# Swapping Side Chains on a Nanobody Against a Viral Nucleotidyltransferase Domain

The target is a polymerase nucleotidyl transferase domain-containing protein from a viral metagenome, and the sequence shown may be only one domain of it. Proteins of this family typically transfer nucleotides onto other molecules.

Target sequence: METTRNKLPEKVELFFQELSEYLDKKLLYYGSVQRRDYFEGKSDIDVDIFTDNENSTITKLQHFLDKPKERFKKIIWRLNHNNQVVYGYKIYYTSPEKDFQVEFAIYNEKYKKGVLKEHLKKTVLPFYAIWLLTILKFFYYQLHLIDKSTFTYIKKLIMTHGIGLPHDDFVVLK

The binder is a nanobody, a single antibody domain that usually grips its target with three loops, CDR1 to CDR3. Its residues are numbered sequentially along the chain, not by an antibody scheme.

Starting binder sequence: DVQLQASGGGSVQAGGSLRLSCVASQNIFRFSRLGWYRQVPGSQRERVALIIADDTLYAGSVEGRFTISRDNAKNSIYLQMNNLKPEDSAVYYCRAHGSREYWGQGTQVTVSS

Structure prediction before any mutation:
């Protein structure tokens, strides 16, 4: 949660340490960075930030990442486990050297329990799902045998049918 | 093509002061993060001070003793180090990060008891 199960390069650890100190917020990691199917430099690093002041946190993150506010996408998300409607913000960040990429999600503290429970389902997968994702990622990242849209589709299929995760219904507000 | 030149290091007795300077070959306003880092041989490089926009962030071990500042007109950042301690002895590196990351060559600070 507050640490990654996969060892990250020193540069990436420094980036997150500085960001966490600047925001005065804990960074909560989920998804493949917590699993054995993580491909360093290729897989996204998924991060949750919970705050009582979304606007202040977005402004600080904007300055730290050197990105305009327009890059933040407002989302509405209905959680699958309890049908709670959650409002949040997302930004996809690629390092200037393009050696790592992060998806940040910012939610109000009141949603923390529900969001973390939902993201646990993406963090702890059955062993066969990890195996299938590893094979898929090898074909995509190493062998270059499939395109991005096919990769994305098959990955979603594995997550949905292989482990019973329903499709997430995000509505992006611009 | 951006060059950072660090200077101002040296030897000083405990309780003394030093001022480090870092001059950039280009306009430092374009960098989103400007800072000073230090490294003792055999250890990881650690952040000493950081400027992000108008905010500053200090390592706990130097807060109250060190001050980071910048002068955009001179393309420079500074680190004023007061009440120096032997544990502050290290090589100090300036860093500018924006569209790319740039490091200075380092300047040695040695604090004797």
């Amino acid at each position: 949660m507050e640490t990654t199960r996969n060892k990250l390069p020193e540069k990436v650890e420094l980036f997150f340490q500085e960001l966490s100190e600047y925001l005065d917020k804990k960074l909560l990691y989920y998804g493949s960075v917590q699993r054995r199917d993580y491909f360093e430099g290729k897989s996204d690093i998924d991060v949750d930030i919970f705050t009582d002041n979304e606007n202040s946190t977005i402004t600080k993150l904007q300055h730290f990442l050197d990105k305009p506010k327009e890059r933040f996408k407002k989302i509405i998300w209905r959680l699958n486990h309890n049908n709670q409607v959650v409002y949040g913000y997302k930004i996809y960040y690629t390092s200037p050297e393009k050696d790592f990429q992060v998806e940040f999600a910012i939610y109000n503290e009141k949603y923390k329990k529900g969001v973390l429970k939902e993201h646990l389902k993406k963090t702890v997968l059955p062993f066969y799902a990890i195996w299938l994702l590893t094979i898929l990622k090898f074909f995509y990242y190493q062998l270059h045998l499939i395109d991005k849209s096919t990769f994305t589709y098959i990955k979603k299929l594995i997550m949905t049918h292989g482990i019973g995760l329903p499709h997430d219904d995000f509505v992006v507000l611009k | 093509d951006v060059q950072l030149q660090a200077s101002g290091g040296g030897s000083v007795q405990a309780g003394g002061s030093l001022r480090l300077s870092c001059v950039a070959s280009q306009n430092i306003f374009r960098f989103s993060r400007l800072g000073w880092y230090r490294q003792v041989p055999g250890s990881q490089r650690e952040r000493v001070a950081l400027i992000i926009a108008d905010d500053t962030l200090y390592a706990g071990s130097v807060e109250g003793r060190f001050t980071i500042s910048r002068d955009n007109a001179k393309n420079s950042i500074y680190l004023q180090m007061n009440n120096l301690k032997p544990e502050d002895s290290a090589v100090y590196y300036c860093r500018a990060h924006g569209s790319r990351e740039y490091w200075g060559q380092g300047t040695q600070v040695t604090v004797s008891s």

The site combines greasy and acidic surface. Target helices supply Leu14, Glu18, Glu21 and Tyr22, with His63 and Phe64 on another helix. Loops add Asp66, Pro96 and Glu97.

In the starting design, binder Arg33 (CDR1) packs on target Phe64 and hydrogen-bonds to its backbone. Binder Arg47 (framework) and Arg95 (CDR3) form salt bridges with target Glu21 and Glu18. In CDR2, binder Ile52, Asp55 and Leu57 gather around target Tyr22, with Asp55 hydrogen-bonding to it.

Structures and binding outcomes alike are computed, read from how a structure prediction model scores each interface; nothing here was measured. Each design is compared with the parent sequence, the best design so far. A design predicted to be better becomes the new parent; otherwise the parent stays.

## L57F, S99H and R100K

Does combining L57F in CDR2 with S99H and R100K in CDR3 reduce binding to the target?

Result: Yes, the model predicts a large reduction, so the parent sequence stays. Leu57 packs on target Glu21 and Tyr22, while Ser99 and Arg100 only graze the loop at Pro96. With all three swaps, the model finds no placement it trusts, so the new contacts cannot be read. Phenylalanine is bulkier than leucine and may crowd its spot, but the trio does not show which swap is responsible.

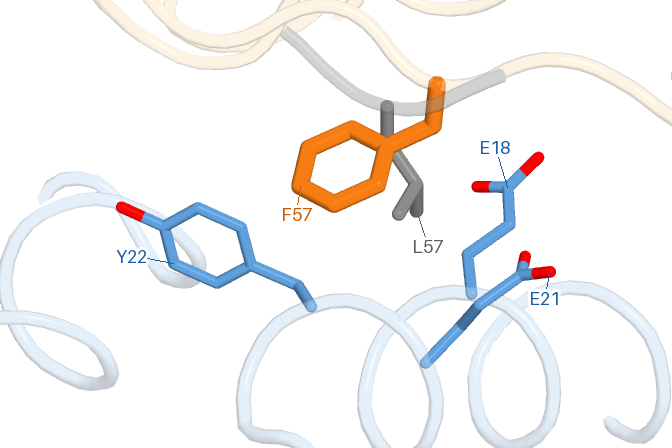
Close-up of L57F, with the old side chain in gray, the new one in orange and target residues Glu18, Glu21 and Tyr22 in blue. Only one of the repeated predictions is pictured each time, with dashes for its possible hydrogen bonds; only those that persist from model to model count as bonds in the text.

## D54R, L57F and R100K

Evaluate how D54R and L57F in CDR2, together with R100K in CDR3, affect this binder compared with the parent sequence.

Result: The design probably underperforms the parent by a wide margin, and none of its swaps is kept. Asp54 has no steady contact with the target, and Arg100 makes only marginal ones. Leu57 is the one member of the trio with firm packing, on target Glu21 and Tyr22. The predicted pose is again unreliable, and the blame cannot be divided among the swaps.

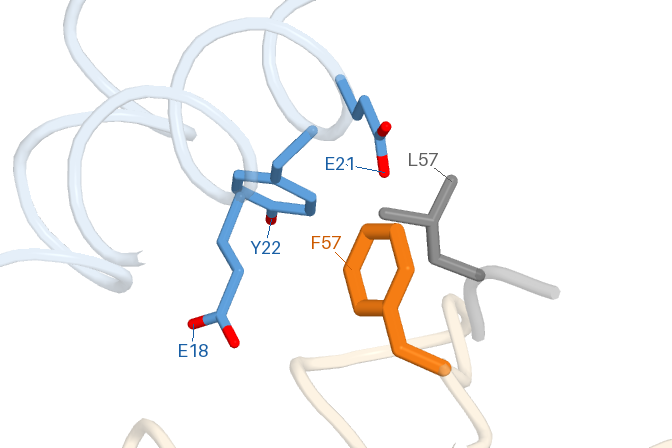
Close-up of L57F beside target residues Glu18, Glu21 and Tyr22.

## R33D

Does R33D, a single swap in CDR1, reduce the binder's affinity for the target?

Result: Yes, predicted affinity seems to decrease sharply, and Arg33 is retained. The arginine side chain packs on target Phe64 and hydrogen-bonds to that residue's backbone. Aspartate is shorter and reverses the charge, so it probably cannot replace those contacts, and acidic Glu18 is nearby on the target. The model gives no dependable pose for the variant.

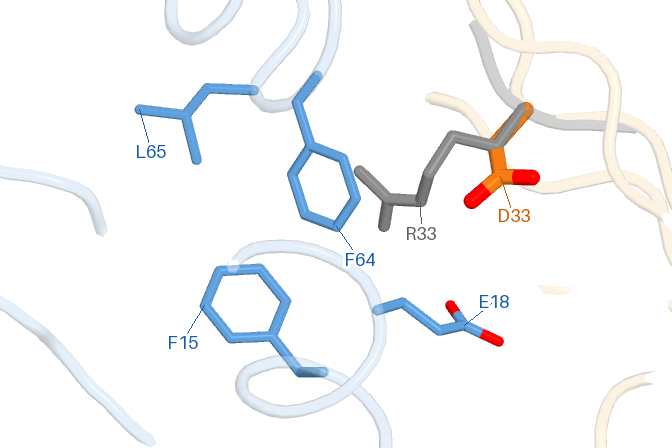
Close-up of R33D, the variant laid onto the earlier design's pose, with target residues Phe15, Glu18, Phe64 and Leu65.

## A53N, L57F and E101I

Suppose someone swapped in A53N and L57F in CDR2 along with E101I in CDR3. Would that be an upgrade for binding?

Result: No, the prediction is a steep downgrade, and the parent sequence is unchanged. Ala53 packs on target His63, and Leu57 on target Glu21 and Tyr22. Glu101 is a mixed case: its backbone hydrogen-bonds to target Glu97, yet its side chain puts like charge close to that residue. Because the new pose is not credible, the effect of removing that charge cannot be separated from the other two swaps.

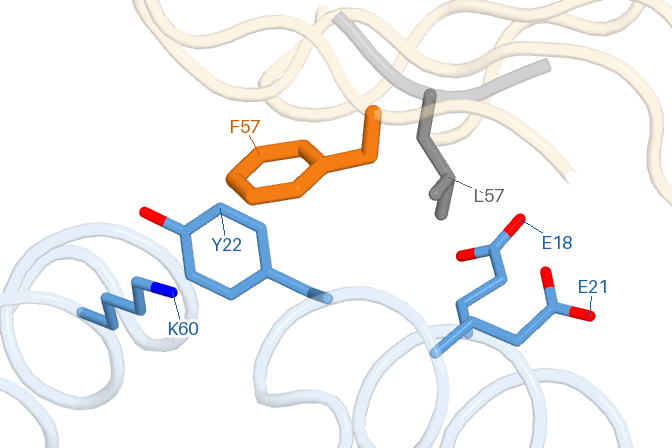
Close-up of L57F with target residues Glu18, Glu21, Tyr22 and Lys60.

## S99H

Evaluate S99H, a lone CDR3 swap: better binder, worse binder, or equivalent?

Result: Equivalent, as far as the model can tell, so Ser99 remains in the parent. Serine only brushes target Pro96. Histidine is larger, but here it adds no more than a glancing touch on target Glu97, which fits the flat outcome.

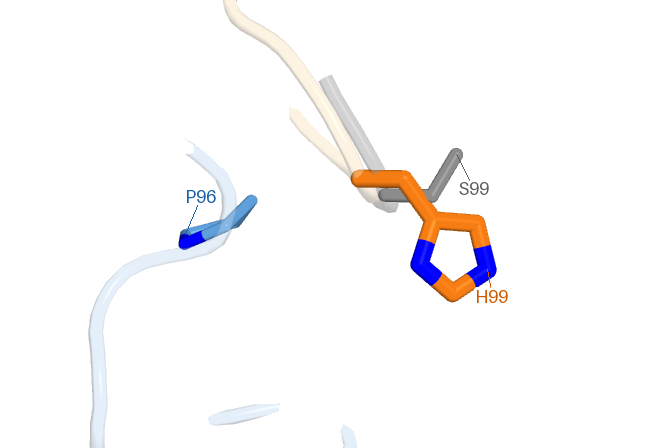
Close-up of S99H near target residue Pro96.

## D54S, L57F and E101I

Classify the effect of D54S, L57F and E101I on interface affinity: enhancing, neutral, or detrimental?

Result: Detrimental, and strongly so by prediction; the parent sequence holds its place. Asp54 has no steady partner on the target. Leu57 has its packing on target Glu21 and Tyr22 to lose, and Glu101 its backbone hydrogen bond to target Glu97. The design's pose is too uncertain to show which of these losses matters, if any one does.

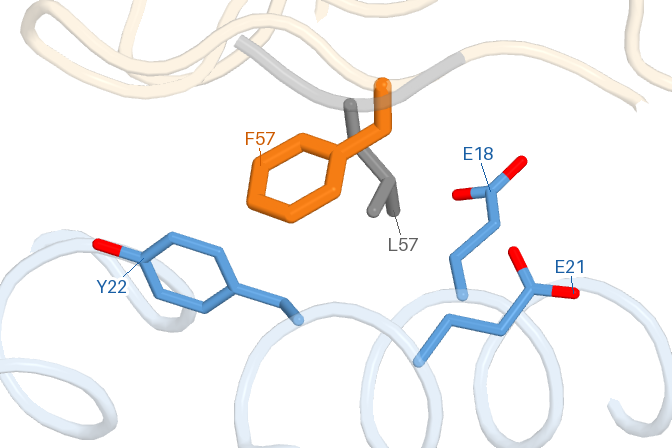
Close-up of L57F with target residues Glu18, Glu21 and Tyr22.

## R33G

Does R33G in CDR1 reduce binding to the target?

Result: Yes, a large reduction is predicted, and Arg33 stays. Glycine has no side chain, so it can supply neither the packing on target Phe64 nor the side-chain hydrogen bond to that residue's backbone. Losing both is a likely reason for the drop, although the variant has no trustworthy pose to confirm it.

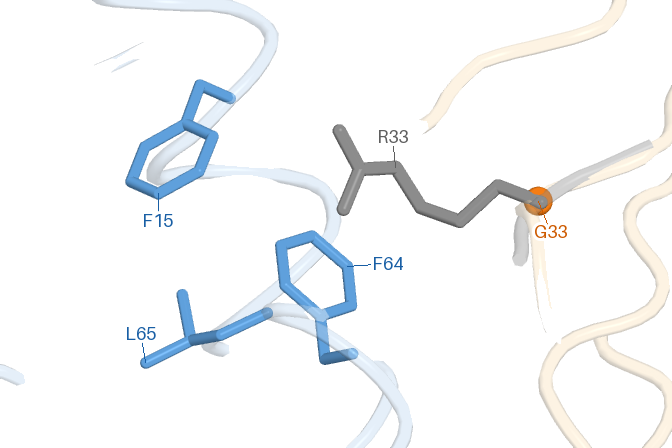
Close-up of R33G, the variant laid onto the earlier design's pose, with target residues Phe15, Phe64 and Leu65.

## I52N, G98F and S99F

Evaluate how I52N in CDR2, with G98F and S99F in CDR3, affects this binder compared with the parent sequence.

Result: It probably underperforms the parent, by a plain margin, and is set aside. Ile52 packs on target Tyr22, His63 and Phe64, a greasy cluster where polar asparagine is probably a poorer match. Gly98 and Ser99 only skim target Pro96. With no secure pose, the two added aromatic rings cannot be judged apart from I52N.

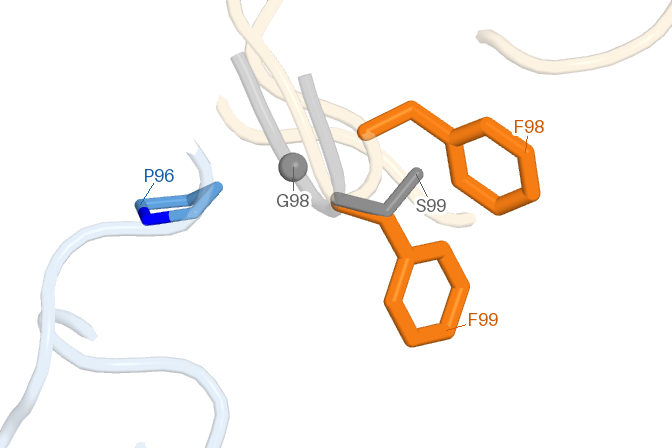
Close-up of S99F and G98F, the variant laid onto the earlier design's pose, with target residue Pro96.

## F29S

Does F29S in CDR1 reduce the binder's affinity for the target?

Result: No, predicted affinity seems steady, and the parent keeps Phe29. Neither phenylalanine nor serine makes a steady contact with the target at this position, so little change at the interface is to be expected.

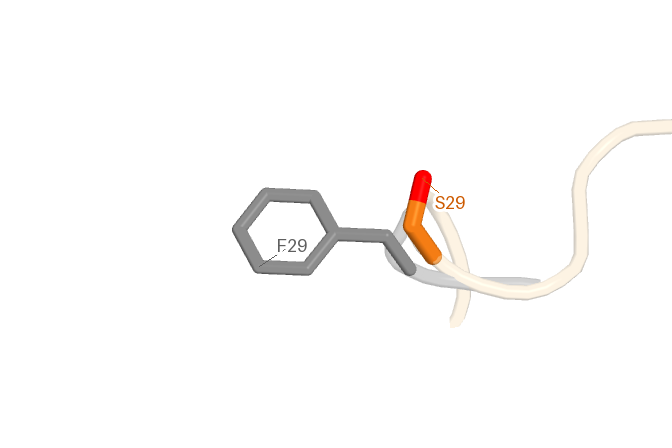
Close-up of F29S, where no target residue is close enough to be drawn.

## R33M, R95K and R100D

Suppose someone swapped in R33M in CDR1 with R95K and R100D in CDR3. Would that be an upgrade for binding?

Result: No, it is a severe downgrade by prediction, and all three arginines stay. Methionine is long and greasy but cannot make the hydrogen bond that Arg33 offers the backbone of target Phe64. Arg95 forms a salt bridge with target Glu18; lysine keeps the positive charge, though with a different shape. Arg100 has only slight contacts. The pose is unresolved, and the swaps' effects remain entangled.

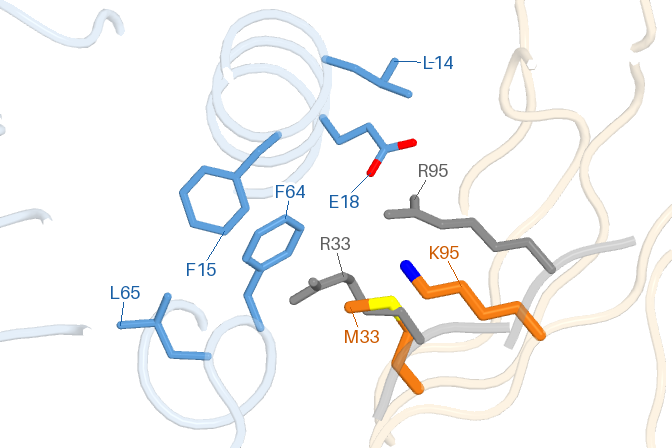
Close-up of R33M and R95K with target residues Leu14, Phe15, Glu18, Phe64 and Leu65.

## D55N

Evaluate D55N, a lone CDR2 swap: better binder, worse binder, or equivalent?

Result: Worse binder, by a plain predicted margin, so Asp55 remains. Aspartate packs on target Tyr22 and hydrogen-bonds to it. Asparagine is nearly the same size but uncharged, which suggests that the negative charge matters here. The variant's own contacts are not confidently modelled.

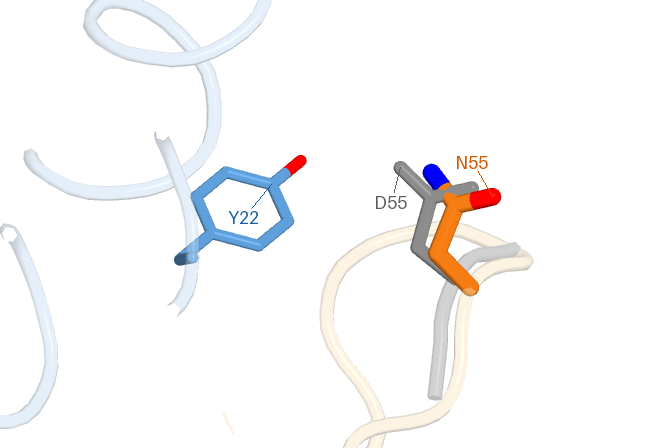
Close-up of D55N with target residue Tyr22.

## A53N, H97L and E101I

Classify the effect of A53N in CDR2 with H97L and E101I in CDR3 on interface affinity: enhancing, neutral, or detrimental?

Result: Enhancing, by prediction. This design becomes the new parent sequence, carrying Asn53, Leu97 and Ile101 forward.

The binder shifts on the target. Asn53 hydrogen-bonds to the backbone of target His63 and packs on target Asp66. Leu97 leaves target Pro96 for Lys11, and Ile101 packs on target Glu10, Lys11 and Leu14. Arg95 also gains packing on target Leu14, and the backbone of Gly98 hydrogen-bonds to target Lys11. In exchange, Ser32 loses target Asp66 and Ile52 loses target His63. Replacing Glu101 also removes a like charge near target Glu97, which may help, but the gain belongs to the trio as a whole.

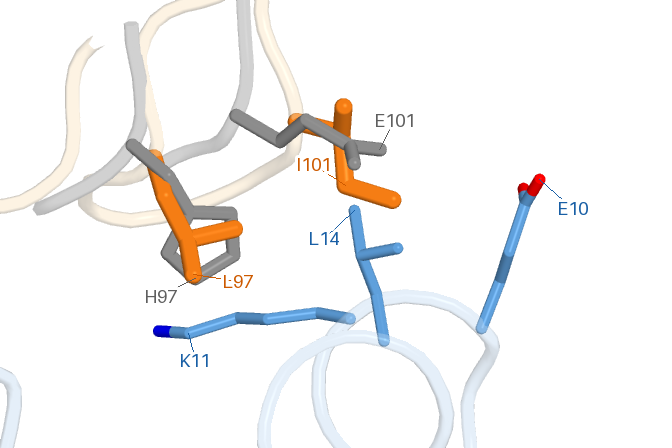
Close-up of E101I and H97L, the old binder laid onto the new pose, with target residues Glu10, Lys11 and Leu14.

## S99H on the new parent

Does S99H reduce binding to the target when made in the new parent sequence?

Result: No, it increases predicted binding, and His99 joins the parent. In this pose Ser99 only lightly touches target Lys11, Glu97 and Asp99, whereas His99 packs on target Glu97. Asn53 also gains a hydrogen bond to target Asp66. The larger, polar histidine probably suits this acidic spot now that the loop sits differently; in the earlier pose the same swap made little difference.

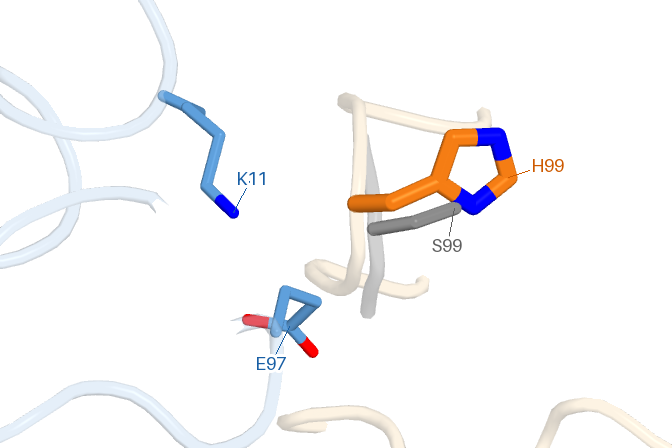
Close-up of S99H with target residues Lys11 and Glu97.

## D55S, L57F and R100K

Evaluate how D55S and L57F in CDR2, with R100K in CDR3, affect this binder compared with the parent sequence.

Result: It probably underperforms the parent, by a plain margin, and is not carried forward. Here the contacts can be read. Ser55, shorter and uncharged, loses target Tyr22 and only grazes His63. Phe57 still packs on target Tyr22 but no longer on Glu21. Nearby, Ile52 gives up target Tyr22, and Leu97 gives up target Phe15. Lys100 touches target Lys11 as faintly as Arg100 did. The lost Asp55 hydrogen bond is a likely contributor, though not an isolated one.

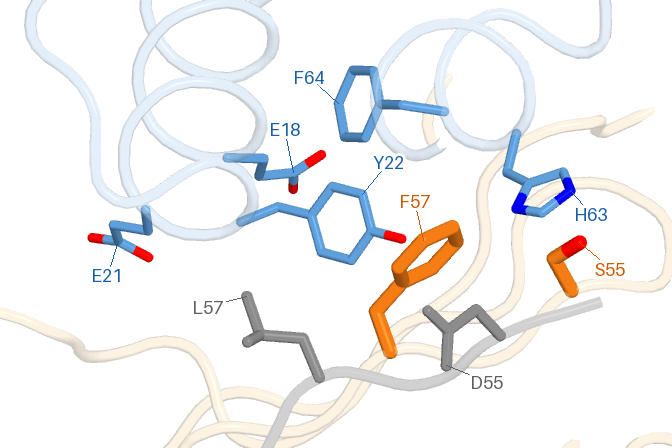
Close-up of L57F and D55S with target residues Glu18, Glu21, Tyr22, His63 and Phe64.

## N53F

Does N53F in CDR2 reduce the binder's affinity for the target?

Result: Yes, predicted affinity seems to decrease greatly, and Asn53 stays. Asparagine hydrogen-bonds to target Asp66. Phenylalanine is much larger and its side chain cannot form such a bond, so both size and lost polarity may count against it. The model offers no reliable pose for the variant.

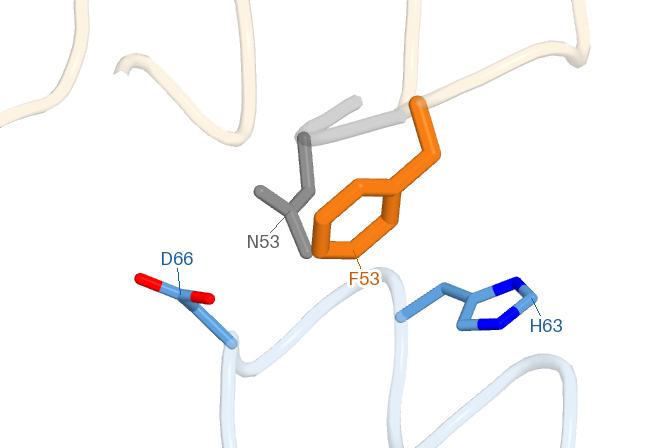
Close-up of N53F with target residues His63 and Asp66.

## F29S, D54R and R100K

Suppose someone swapped in F29S in CDR1, D54R in CDR2 and R100K in CDR3. Would that be an upgrade for binding?

Result: No, a plain downgrade is predicted, and the parent sequence stands. The contacts explain little of it. Positions 29 and 54 have no steady target contact before or after, and position 100 stays marginal against target Lys11. The one change is at Asn53, which trades its hydrogen bond to target Asp66 for one to the backbone of His63. F29S alone was neutral in the earlier parent, but the cause here remains open.

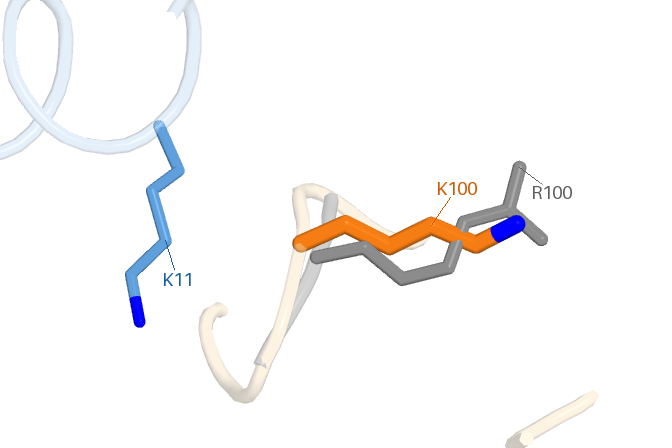
Close-up of R100K with target residue Lys11.

## D54R, L57F and R100K on the new parent

Evaluate D54R, L57F and R100K in the current parent sequence: better binder, worse binder, or equivalent?

Result: Worse binder, with a large predicted loss, and the parent is unchanged. Leu57 again holds the only firm contacts at stake, on target Glu21 and Tyr22, and the model again cannot place the variant securely. The previous design shared D54R and R100K and fell less far, which casts suspicion on L57F without isolating it.

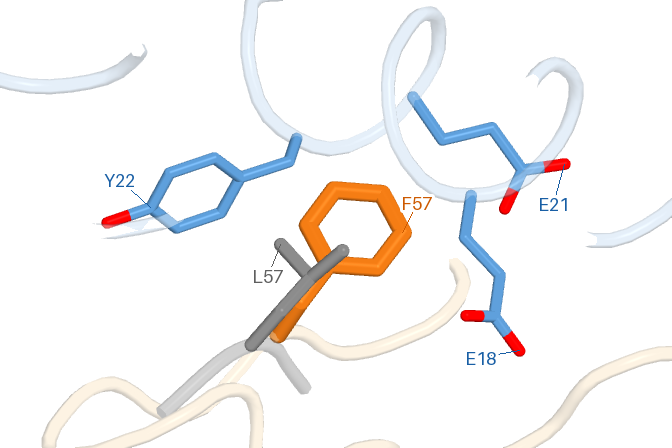
Close-up of L57F with target residues Glu18, Glu21 and Tyr22.

## The best design

The best design is the parent sequence that carries A53N, H97L, S99H and E101I. It is predicted to be far better than the start, with moderate confidence in its interface.

Final binder sequence: DVQLQASGGGSVQAGGSLRLSCVASQNIFRFSRLGWYRQVPGSQRERVALIINDDTLYAGSVEGRFTISRDNAKNSIYLQMNNLKPEDSAVYYCRALGHRIYWGQGTQVTVSS

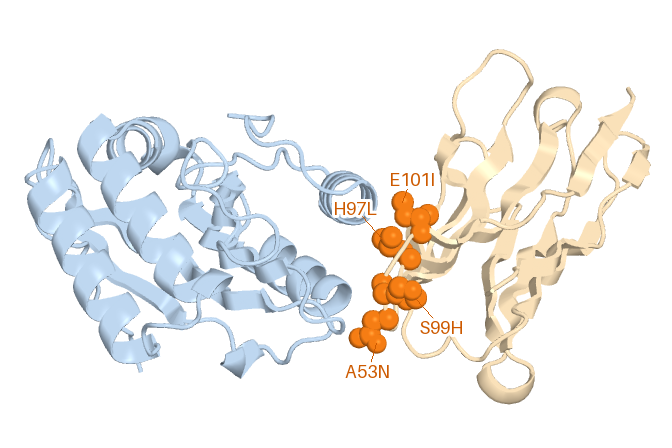
The whole final complex, with the target in pale blue, the binder in pale orange and the side chains that differ from the start as orange spheres.

## What this target wants from a binder

The predictions favor a binder that meets the target's acidic residues with positive or polar side chains and its greasy patches with compact hydrophobic ones.

Position 33 gives the clearest lesson. Arginine reaches target Phe15, Phe64 and Tyr93 in the final design, combining packing with hydrogen bonds. Aspartate and glycine each bring a large predicted loss on their own, and methionine appears only in a losing trio. Arg47 and Arg95 pair with target Glu21 and Glu18; Arg47 was never varied, and R95K was never tried alone.

In CDR2, position 55 favors aspartate against target Tyr22: asparagine alone is worse, and serine is part of a worse trio. Position 53 appears to want something small and polar, since phenylalanine is strongly disfavored there, though asparagine's own gain was never separated from its partners. Leucine at 57 looks wise to keep. Every design with L57F scores worse, but always alongside other swaps. Ile52 suits its greasy neighbors, with the same caution about I52N.

In CDR3, Leu97 and Ile101 pack around target Lys11 and Leu14, and they arrived together with Asn53. E101I also sits in two losing trios, both containing L57F, so its value may depend on its company. Histidine at 99 helps only after the binder has shifted, a reminder that a swap's worth depends on the pose around it.

Positions 29, 54 and 100 offer little direct grip. Changing them is not automatically safe, however: the trio that altered all three was predicted to be worse, for reasons the contacts do not reveal.